# Side-chain chemistry at a nanobody interface with a SnoaL-like protein

A surface that mixes charged and oily groups poses a chemical problem: a binder must cover the nonpolar parts without stripping water from charges it cannot pair. The site examined here, on a SnoaL-like domain-containing protein from Myxococcia, has this character, with carboxylates, arginines and aromatic rings spread over helices and loops. All structures and outcomes below are model predictions, and none has been tested by experiment.

Target sequence: MTPHATLERFFPAMFASDRETLGTLLAKDVIWHVPPFSAERFPDLESREDVVDFLCGAGDAYYEPGSFSLEVEVQAVEEDRAVVLGLMRATTAKGSPYSNRYAFGFRFRDGAICEVWELLDSVHFESQMGSP

Starting nanobody: EVQLVESGGGLVQPGGSLRLSCVGSGRNVFLYTMGWYRQAPGQEPEFLARINFAEFTEYADSVKGRFTISRDLAKSTVYLQMDYLKPEDTAVYYCNAYMKSRGEEAWGQGTQVTVSS

Predicted starting complex, target first:
Amino acid sequence: MTPHATLERFFPAMFASDRETLGTLLAKDVIWHVPPFSAERFPDLESREDVVDFLCGAGDAYYEPGSFSLEVEVQAVEEDRAVVLGLMRATTAKGSPYSNRYAFGFRFRDGAICEVWELLDSVHFESQMGSP
Amino acid sequence: EVQLVESGGGLVQPGGSLRLSCVGSGRNVFLYTMGWYRQAPGQEPEFLARINFAEFTEYADSVKGRFTISRDLAKSTVYLQMDYLKPEDTAVYYCNAYMKSRGEEAWGQGTQVTVSS
Repeated sequence: MTPHATLERFFPAMFASDRETLGTLLAKDVIWHVPPFSAERFPDLESREDVVDFLCGAGDAYYEPGSFSLEVEVQAVEEDRAVVLGLMRATTAKGSPYSNRYAFGFRFRDGAICEVWELLDSVHFESQMGSP
Repeated sequence: EVQLVESGGGLVQPGGSLRLSCVGSGRNVFLYTMGWYRQAPGQEPEFLARINFAEFTEYADSVKGRFTISRDLAKSTVYLQMDYLKPEDTAVYYCNAYMKSRGEEAWGQGTQVTVSS
């Protein structure tokens, strides 16, 4: 499977908490680099099981299930690497709207995702999660 | 499998305070919603408070305003600050961890809290 084809399946699977599909797209030894402000609170995710658990669980903790969308603004795929920039929207678990611009870096091995870098505007994130 | 160990129980006078701690260990314990329940002899367990990994909280009406749940994700620890304790707060207090995405639940062994003169 090409990196482009993998990415087309990845974001919908993540937003649907589709554990089976996510398990087919991620390498066994995948590393997920959380945004820097998050790394002070919990560890990086260093296995497929940990990544899948986090992706499915984080949606429930911060956000209303099924409320995610990503509007891709820029995507570049070259050989075994990709970058995706987009506007993420959701409803927070408190019922407030959330939006933020995200950047994702990807590395692929044999068509599976083996490394991810997640970036977002941490000040914008914190201002929205603190709202009543 | 997540393991939970409570501490901080004891004997306290009415109007006093206690802080309970629950240390979790195991894979991805930080993703679990952590909570406190209590059970007095001959009664069903009573939900008190819970806090998810985003630190959103929920309290039972019976303890709202007197009890405060918090967590330290880096230390895998959840706390229950109990203020203005009353004799009716006497019970065994249990820590609970729940991960919805796996349907997994764990309980601690319990810690006794006794409020009396």

Residues are numbered sequentially along each chain, without an antibody numbering scheme. At the start, the binder's CDR1 loop meets the target's Glu49, Asp50 and Asp53, CDR2 lies against target residues including Phe54, Ala61 and Tyr62, and CDR3 reaches Glu49 and Asp53. Each trial is made on the working design, the best so far, and compared with it.

## N28S

Variant N28S is predicted to behave as a compromised binder. In CDR1, the binder's Asn28 hydrogen-bonds to the target's Asp50 and Asp53. Serine is shorter and may reach them less well in this setting, but the variant has no reliable pose to confirm that. Asparagine stays.

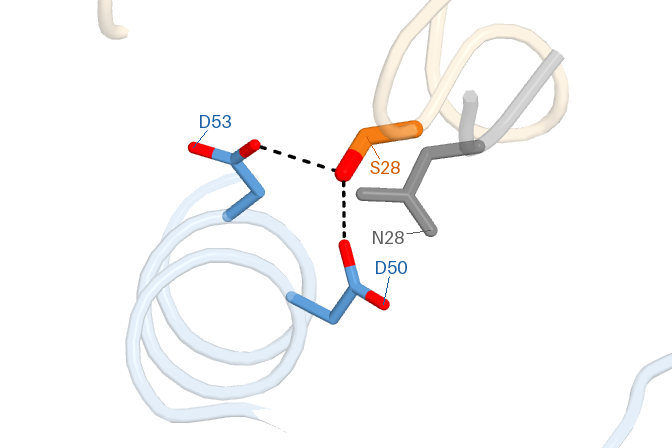
N28S beside the target's Asp50 and Asp53, with the old side chain gray, the new one orange and target residues blue. These views use one predicted model apiece and draw its polar contacts as dashes; the text goes by what most predictions agree on, which may be fewer bonds.

## L31V

Against the target, the L31V variant is expected to perform worse than the working design. The binder's Leu31, also in CDR1, rests on the target's Asp53 and Phe54. Valine offers less reach and nonpolar surface, a possible cause, although its placement is uncertain. The change is dropped.

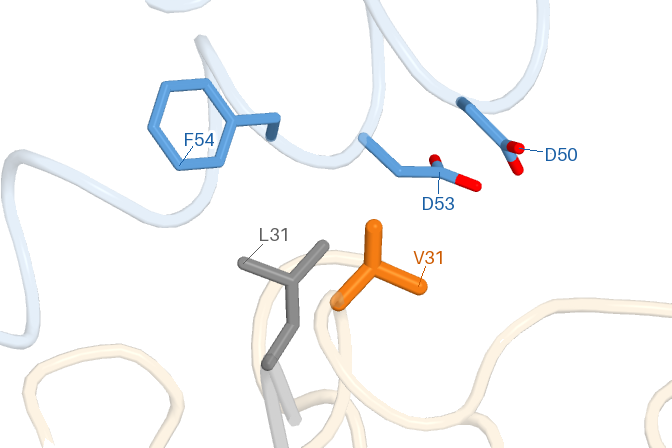
L31V with the target's Asp50, Asp53 and Phe54.

## R27Q/F56W

The modelled interaction of the R27Q/F56W variant keeps about the strength of the working design. The binder's Arg27 forms salt bridges to the target's Glu49 and Asp50, whereas glutamine only hydrogen-bonds to Asp50. In CDR2, tryptophan retains the contacts of Phe56 with the target's Ala93 and Lys94 and adds Tyr62 and Met129. Extra packing may offset the lost charge, but the effects cannot be separated. Neither change is kept.

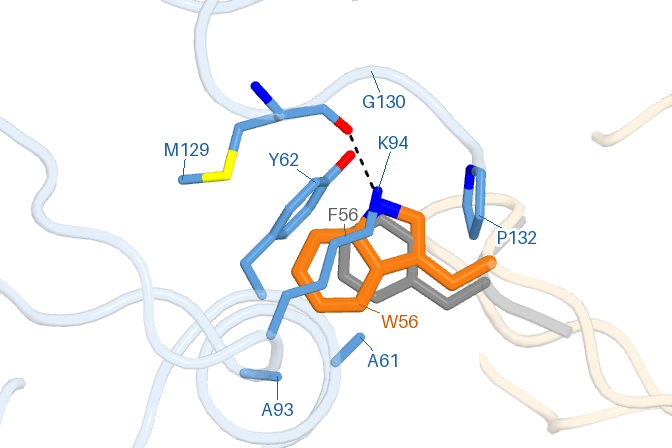
F56W among the target's Tyr62, Ala93, Lys94 and Met129.

## A54Y

For A54Y, predicted binding is lower. The binder's Ala54, in CDR2, sets its methyl group against the target's Ala61 and Tyr62. No dependable pose emerges for tyrosine, whose ring may be too large for so close an approach. Alanine remains.

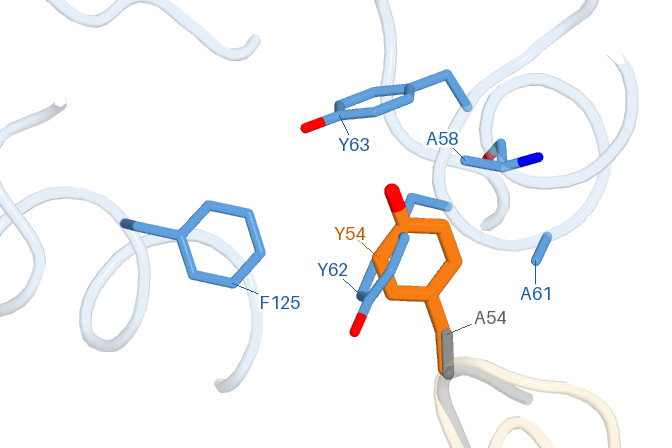
A54Y laid onto the earlier design's pose, near the target's Ala58, Ala61 and Tyr62.

## R27Y/F56M

The R27Y/F56M variant is computed to bind the target worse. Tyrosine cannot reproduce the salt bridges of the binder's Arg27, and methionine replaces the ring that lies on the target's Ala93 and Lys94. With both changed and the pose unresolved, neither can be singled out, and both are discarded.

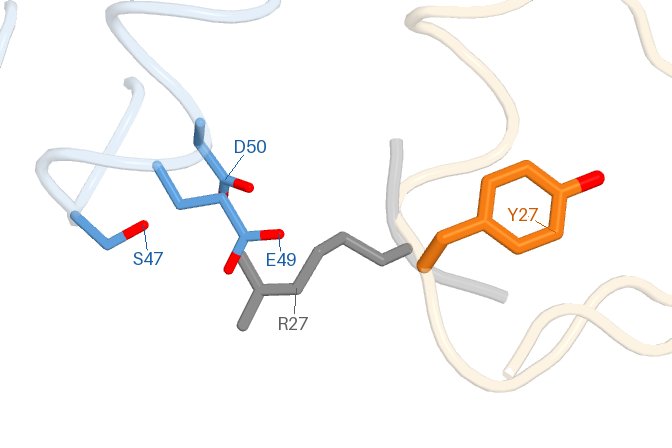
R27Y near the target's Ser47, Glu49 and Asp50.

## S101V

Variant S101V is predicted to behave as a binder equivalent to the working design. In CDR3, the binder's Ser101 only grazes the target, while valine packs on the target's Cys56. Small losses elsewhere, including a hydrogen bond from the binder's Asn52 to the target's Ala61 backbone, may cancel that gain. Serine is retained.

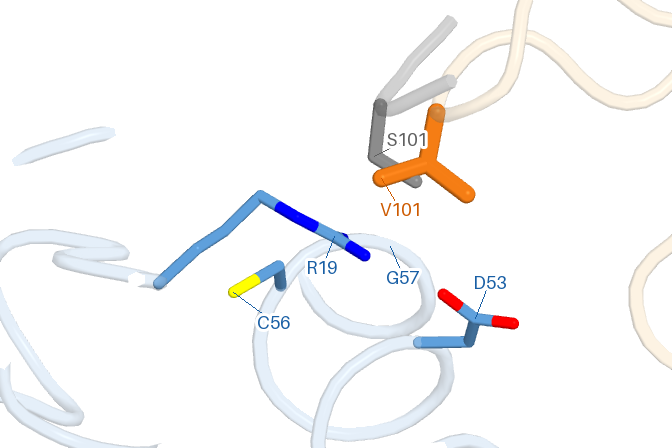
S101V with the target's Arg19, Asp53 and Cys56.

## F53M

Against the target, the F53M variant is expected to perform far better. In CDR2, the binder's Phe53 lies across the target's Phe42, Phe54, Ala58, Ala61 and Tyr62. Methionine gives up the last two and reaches Gly57, suggesting that a flexible chain fits this helix surface better than a rigid ring.

The binder's Met99 also gains contact with the target's Asp53, while its Asn28 loosens and its Glu55 loses a salt bridge to the target's Arg41. F53M enters the working design.

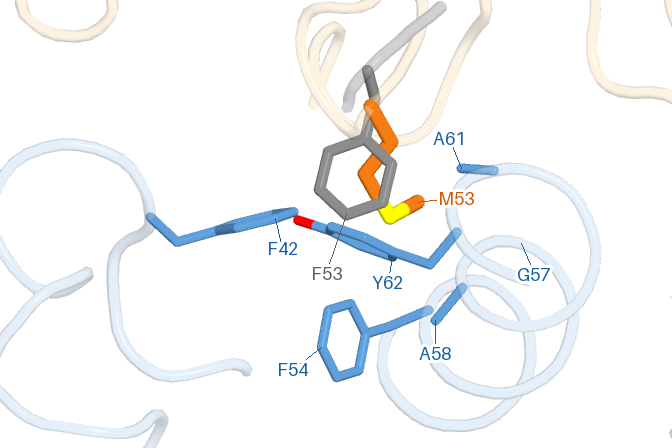
F53M against the target's Phe42, Phe54, Gly57 and Ala58.

## N28S/L31V

The modelled interaction of the N28S/L31V variant gains strength over the working design. The binder's Asn28 now makes little contact, and serine restores hydrogen bonds to the target's Asp50 and Asp53. Valine touches only Asp53, where leucine also met Asp50 and Phe54. The salt bridge to the target's Arg41 returns.

Each change was unfavorable alone, so the reversal could reflect their pairing, the binder's new Met53, or both. They are carried forward together.

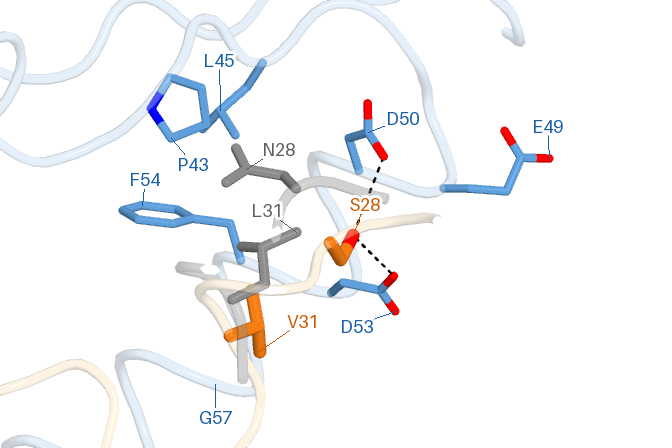
N28S/L31V with the target's Asp50, Asp53 and Phe54.

## K100Y

For K100Y, predicted binding is much lower. Lysine and tyrosine at this CDR3 position both merely brush the target's Asp60, so the contacts do not explain the result. Lost long-range attraction to the acidic surface is one possibility. Lysine stays.

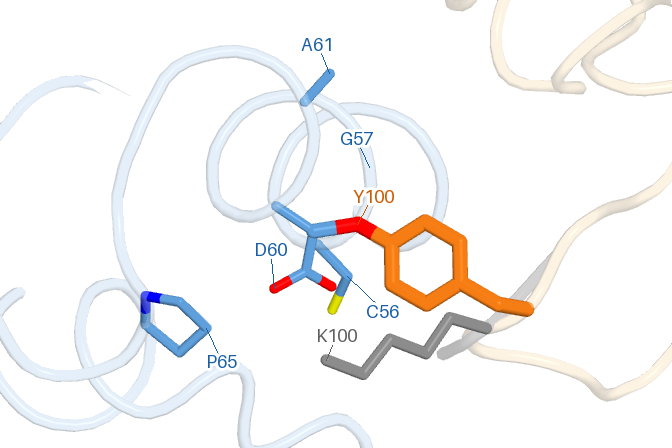
K100Y near the target's Asp60.

## F56P

The F56P variant is computed to bind the target far worse and cannot be placed reliably. The binder's Phe56 packs on the target's Ala93 and Lys94. Proline removes that ring and constrains the backbone, either of which could disturb CDR2. The change is rejected.

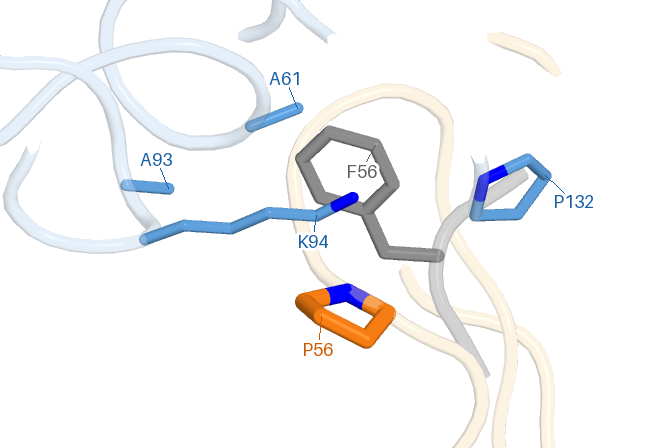
F56P laid onto the earlier design's pose, near the target's Ala93 and Lys94.

## A54Y

Variant A54Y, made on the present working design, is predicted to behave as a severely compromised binder. The binder's Ala54 still contacts the target's Ala61 and Tyr62, and tyrosine again yields no clear pose. A loss in both settings supports the inference that space here is limited. Alanine is kept.

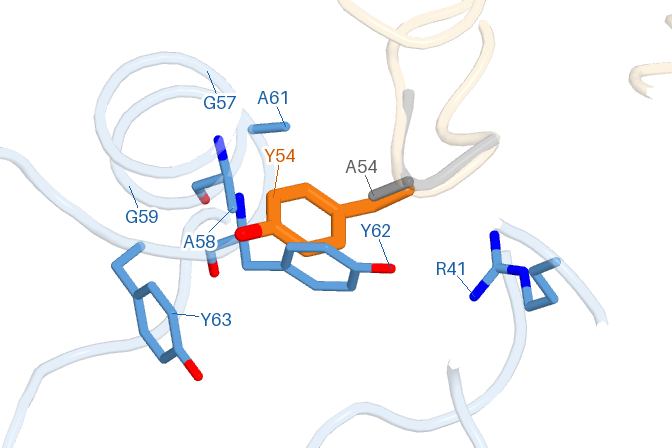
A54Y laid onto the earlier design's pose, beside the target's Ala61 and Tyr62.

## S28Y

Against the target, the S28Y variant is expected to perform worse. Tyrosine packs on the target's Pro43, Leu45 and Asp50 and hydrogen-bonds to the backbone from Asp44 to Glu46. These contacts apparently fail to repay the lost bonds from the binder's Ser28 to the target's Asp50 and Asp53, and from its Arg27 to the target's Ser47. Serine remains.

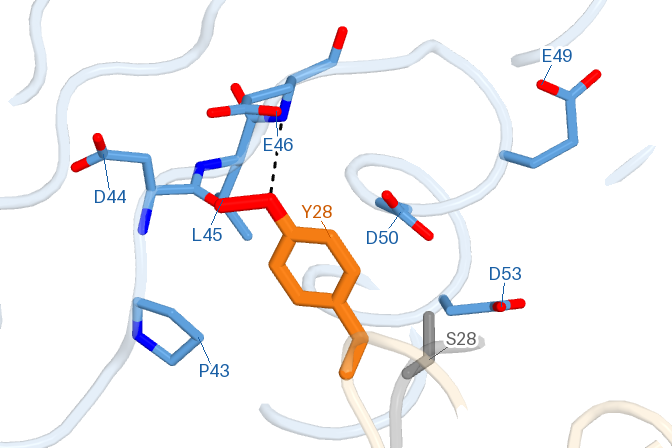
S28Y with the target's Pro43, Asp44, Leu45, Glu46 and Asp50.

## M53F

The modelled interaction of the M53F variant loses much of the working design's strength. The restored ring regains the target's Tyr62 but loses Gly57, and the backbone hydrogen bond from this position to the target's Arg41 disappears. Since both surroundings favor methionine, shape probably matters more here than aromatic surface. The binder keeps Met53.

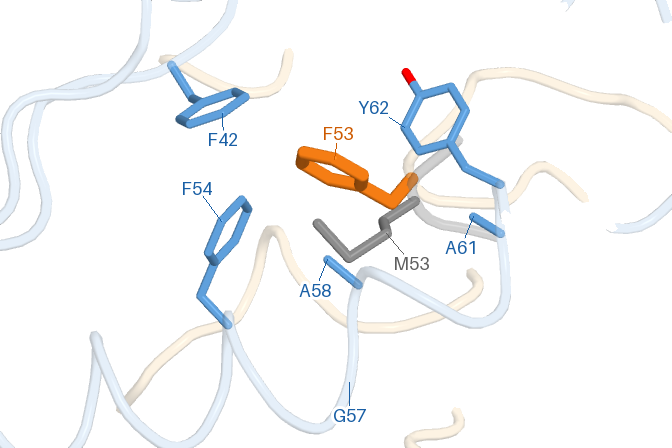
M53F against the target's Phe54, Gly57, Ala58 and Tyr62.

## R102Y

For R102Y, predicted binding is much lower. In CDR3, the binder's Arg102 forms a salt bridge with the target's Asp53, despite lying near the target's positive Arg19. Tyrosine packs on Arg19 and Cys56 and hydrogen-bonds to Asp53, but is uncharged, and CDR1 loses its bonds to the target's Asp50. The ion pair seems to outweigh the repulsion, and arginine stays.

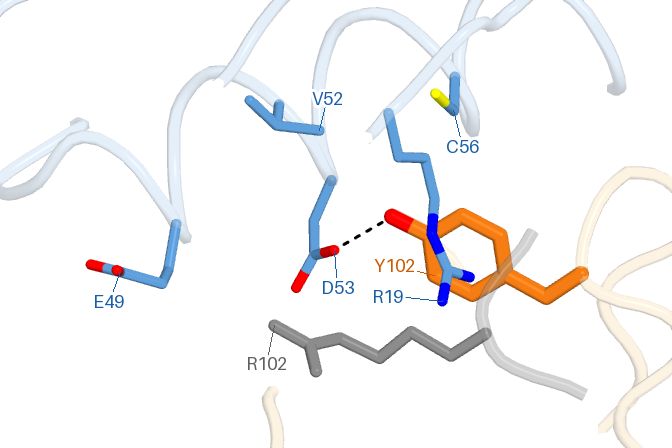
R102Y with the target's Arg19, Asp53 and Cys56.

## F30V

The F30V variant is computed to bind the target far worse. In CDR1, the binder's Phe30 spans the target's Phe42, Pro43, Leu45 and Phe54, whereas valine reaches only Phe42. The binder's Ser28 also loses its hydrogen bonds, suggesting that the ring both covers a nonpolar patch and positions the loop. Phenylalanine is retained.

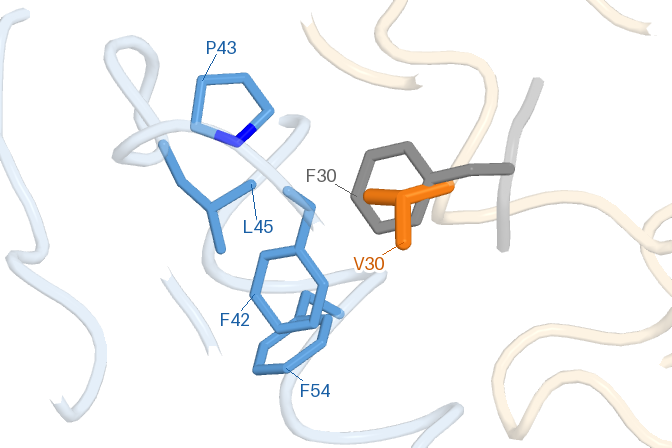
F30V facing the target's Phe42, Pro43, Leu45 and Phe54.

## R102L

Variant R102L is predicted to behave as a greatly weakened binder. Leucine packs on the target's Ser17, Arg19 and Cys56 but abandons Asp53. The binder's Arg27 trades the target's Asp50 for Asp53 and comes near the like charge of Arg19. As with tyrosine, added packing appears a poor substitute for positive charge, and the change is dropped.

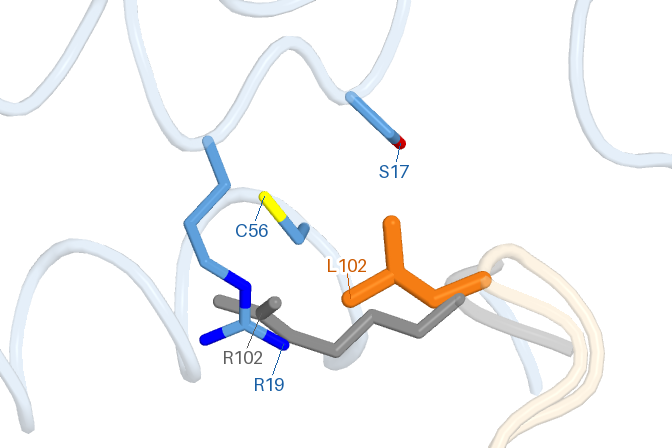
R102L with the old binder laid onto the new pose, near the target's Ser17, Arg19 and Cys56.

## V31Y

Against the target, the V31Y variant is expected to perform better. The binder's Val31 touches only the target's Asp53, while tyrosine extends over Leu45, Asp50, Asp53 and Phe54. A ring with a polar tip plausibly suits this border between oily and acidic surfaces.

The binder's Ser28 loses its hydrogen bonds, but its Arg27 gains a salt bridge to the target's Asp53, and its Glu55 and Phe56 meet the target's Pro132. V31Y is adopted.

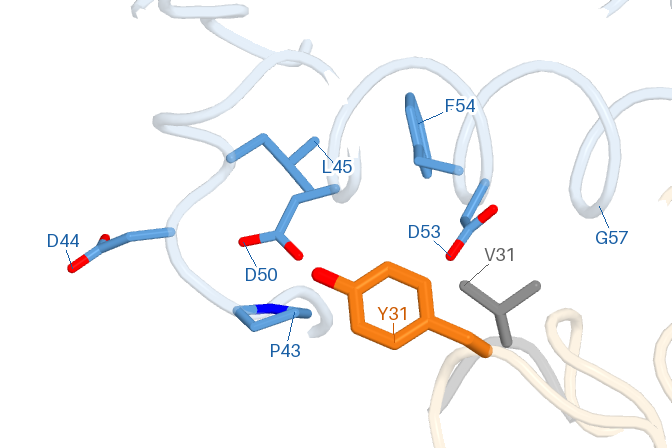
V31Y over the target's Leu45, Asp50, Asp53 and Phe54.

## The resulting design

The best design overall carries N28S/L31Y/F53M. It has a confidently modelled interface and is predicted to bind far better than the starting nanobody.

Final sequence: EVQLVESGGGLVQPGGSLRLSCVGSGRSVFYYTMGWYRQAPGQEPEFLARINMAEFTEYADSVKGRFTISRDLAKSTVYLQMDYLKPEDTAVYYCNAYMKSRGEEAWGQGTQVTVSS

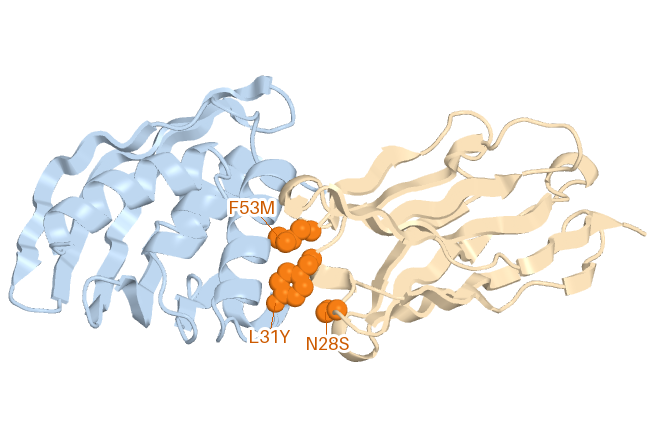
The final complex, with the target pale blue, the binder pale orange and side chains that differ from the start as orange spheres.

## What the target asks of a binder

The predictions favor a nonpolar center bordered by positive charge. Around the target's Phe42, Leu45 and Phe54, they favor phenylalanine at binder position 30 and tyrosine at 31. Flexible methionine at binder position 53 suits the target's Gly57 and Ala58, and small alanine at 54 suits its Ala61 and Tyr62.

The target's Glu49, Asp50 and Asp53 pair with the binder's Arg27 and Arg102, although the case for Arg27 is weaker because it is never changed alone. Lysine is preferred to tyrosine at binder position 100, and the preference for serine at 28 depends on its surroundings.

The changes to avoid, on these predictions, are tyrosine at binder position 28 or 54, valine at 30, phenylalanine at 53, proline at 56 and an uncharged side chain at 102. Added contacts alone are a poor guide when they displace a salt bridge or unsettle a neighboring loop.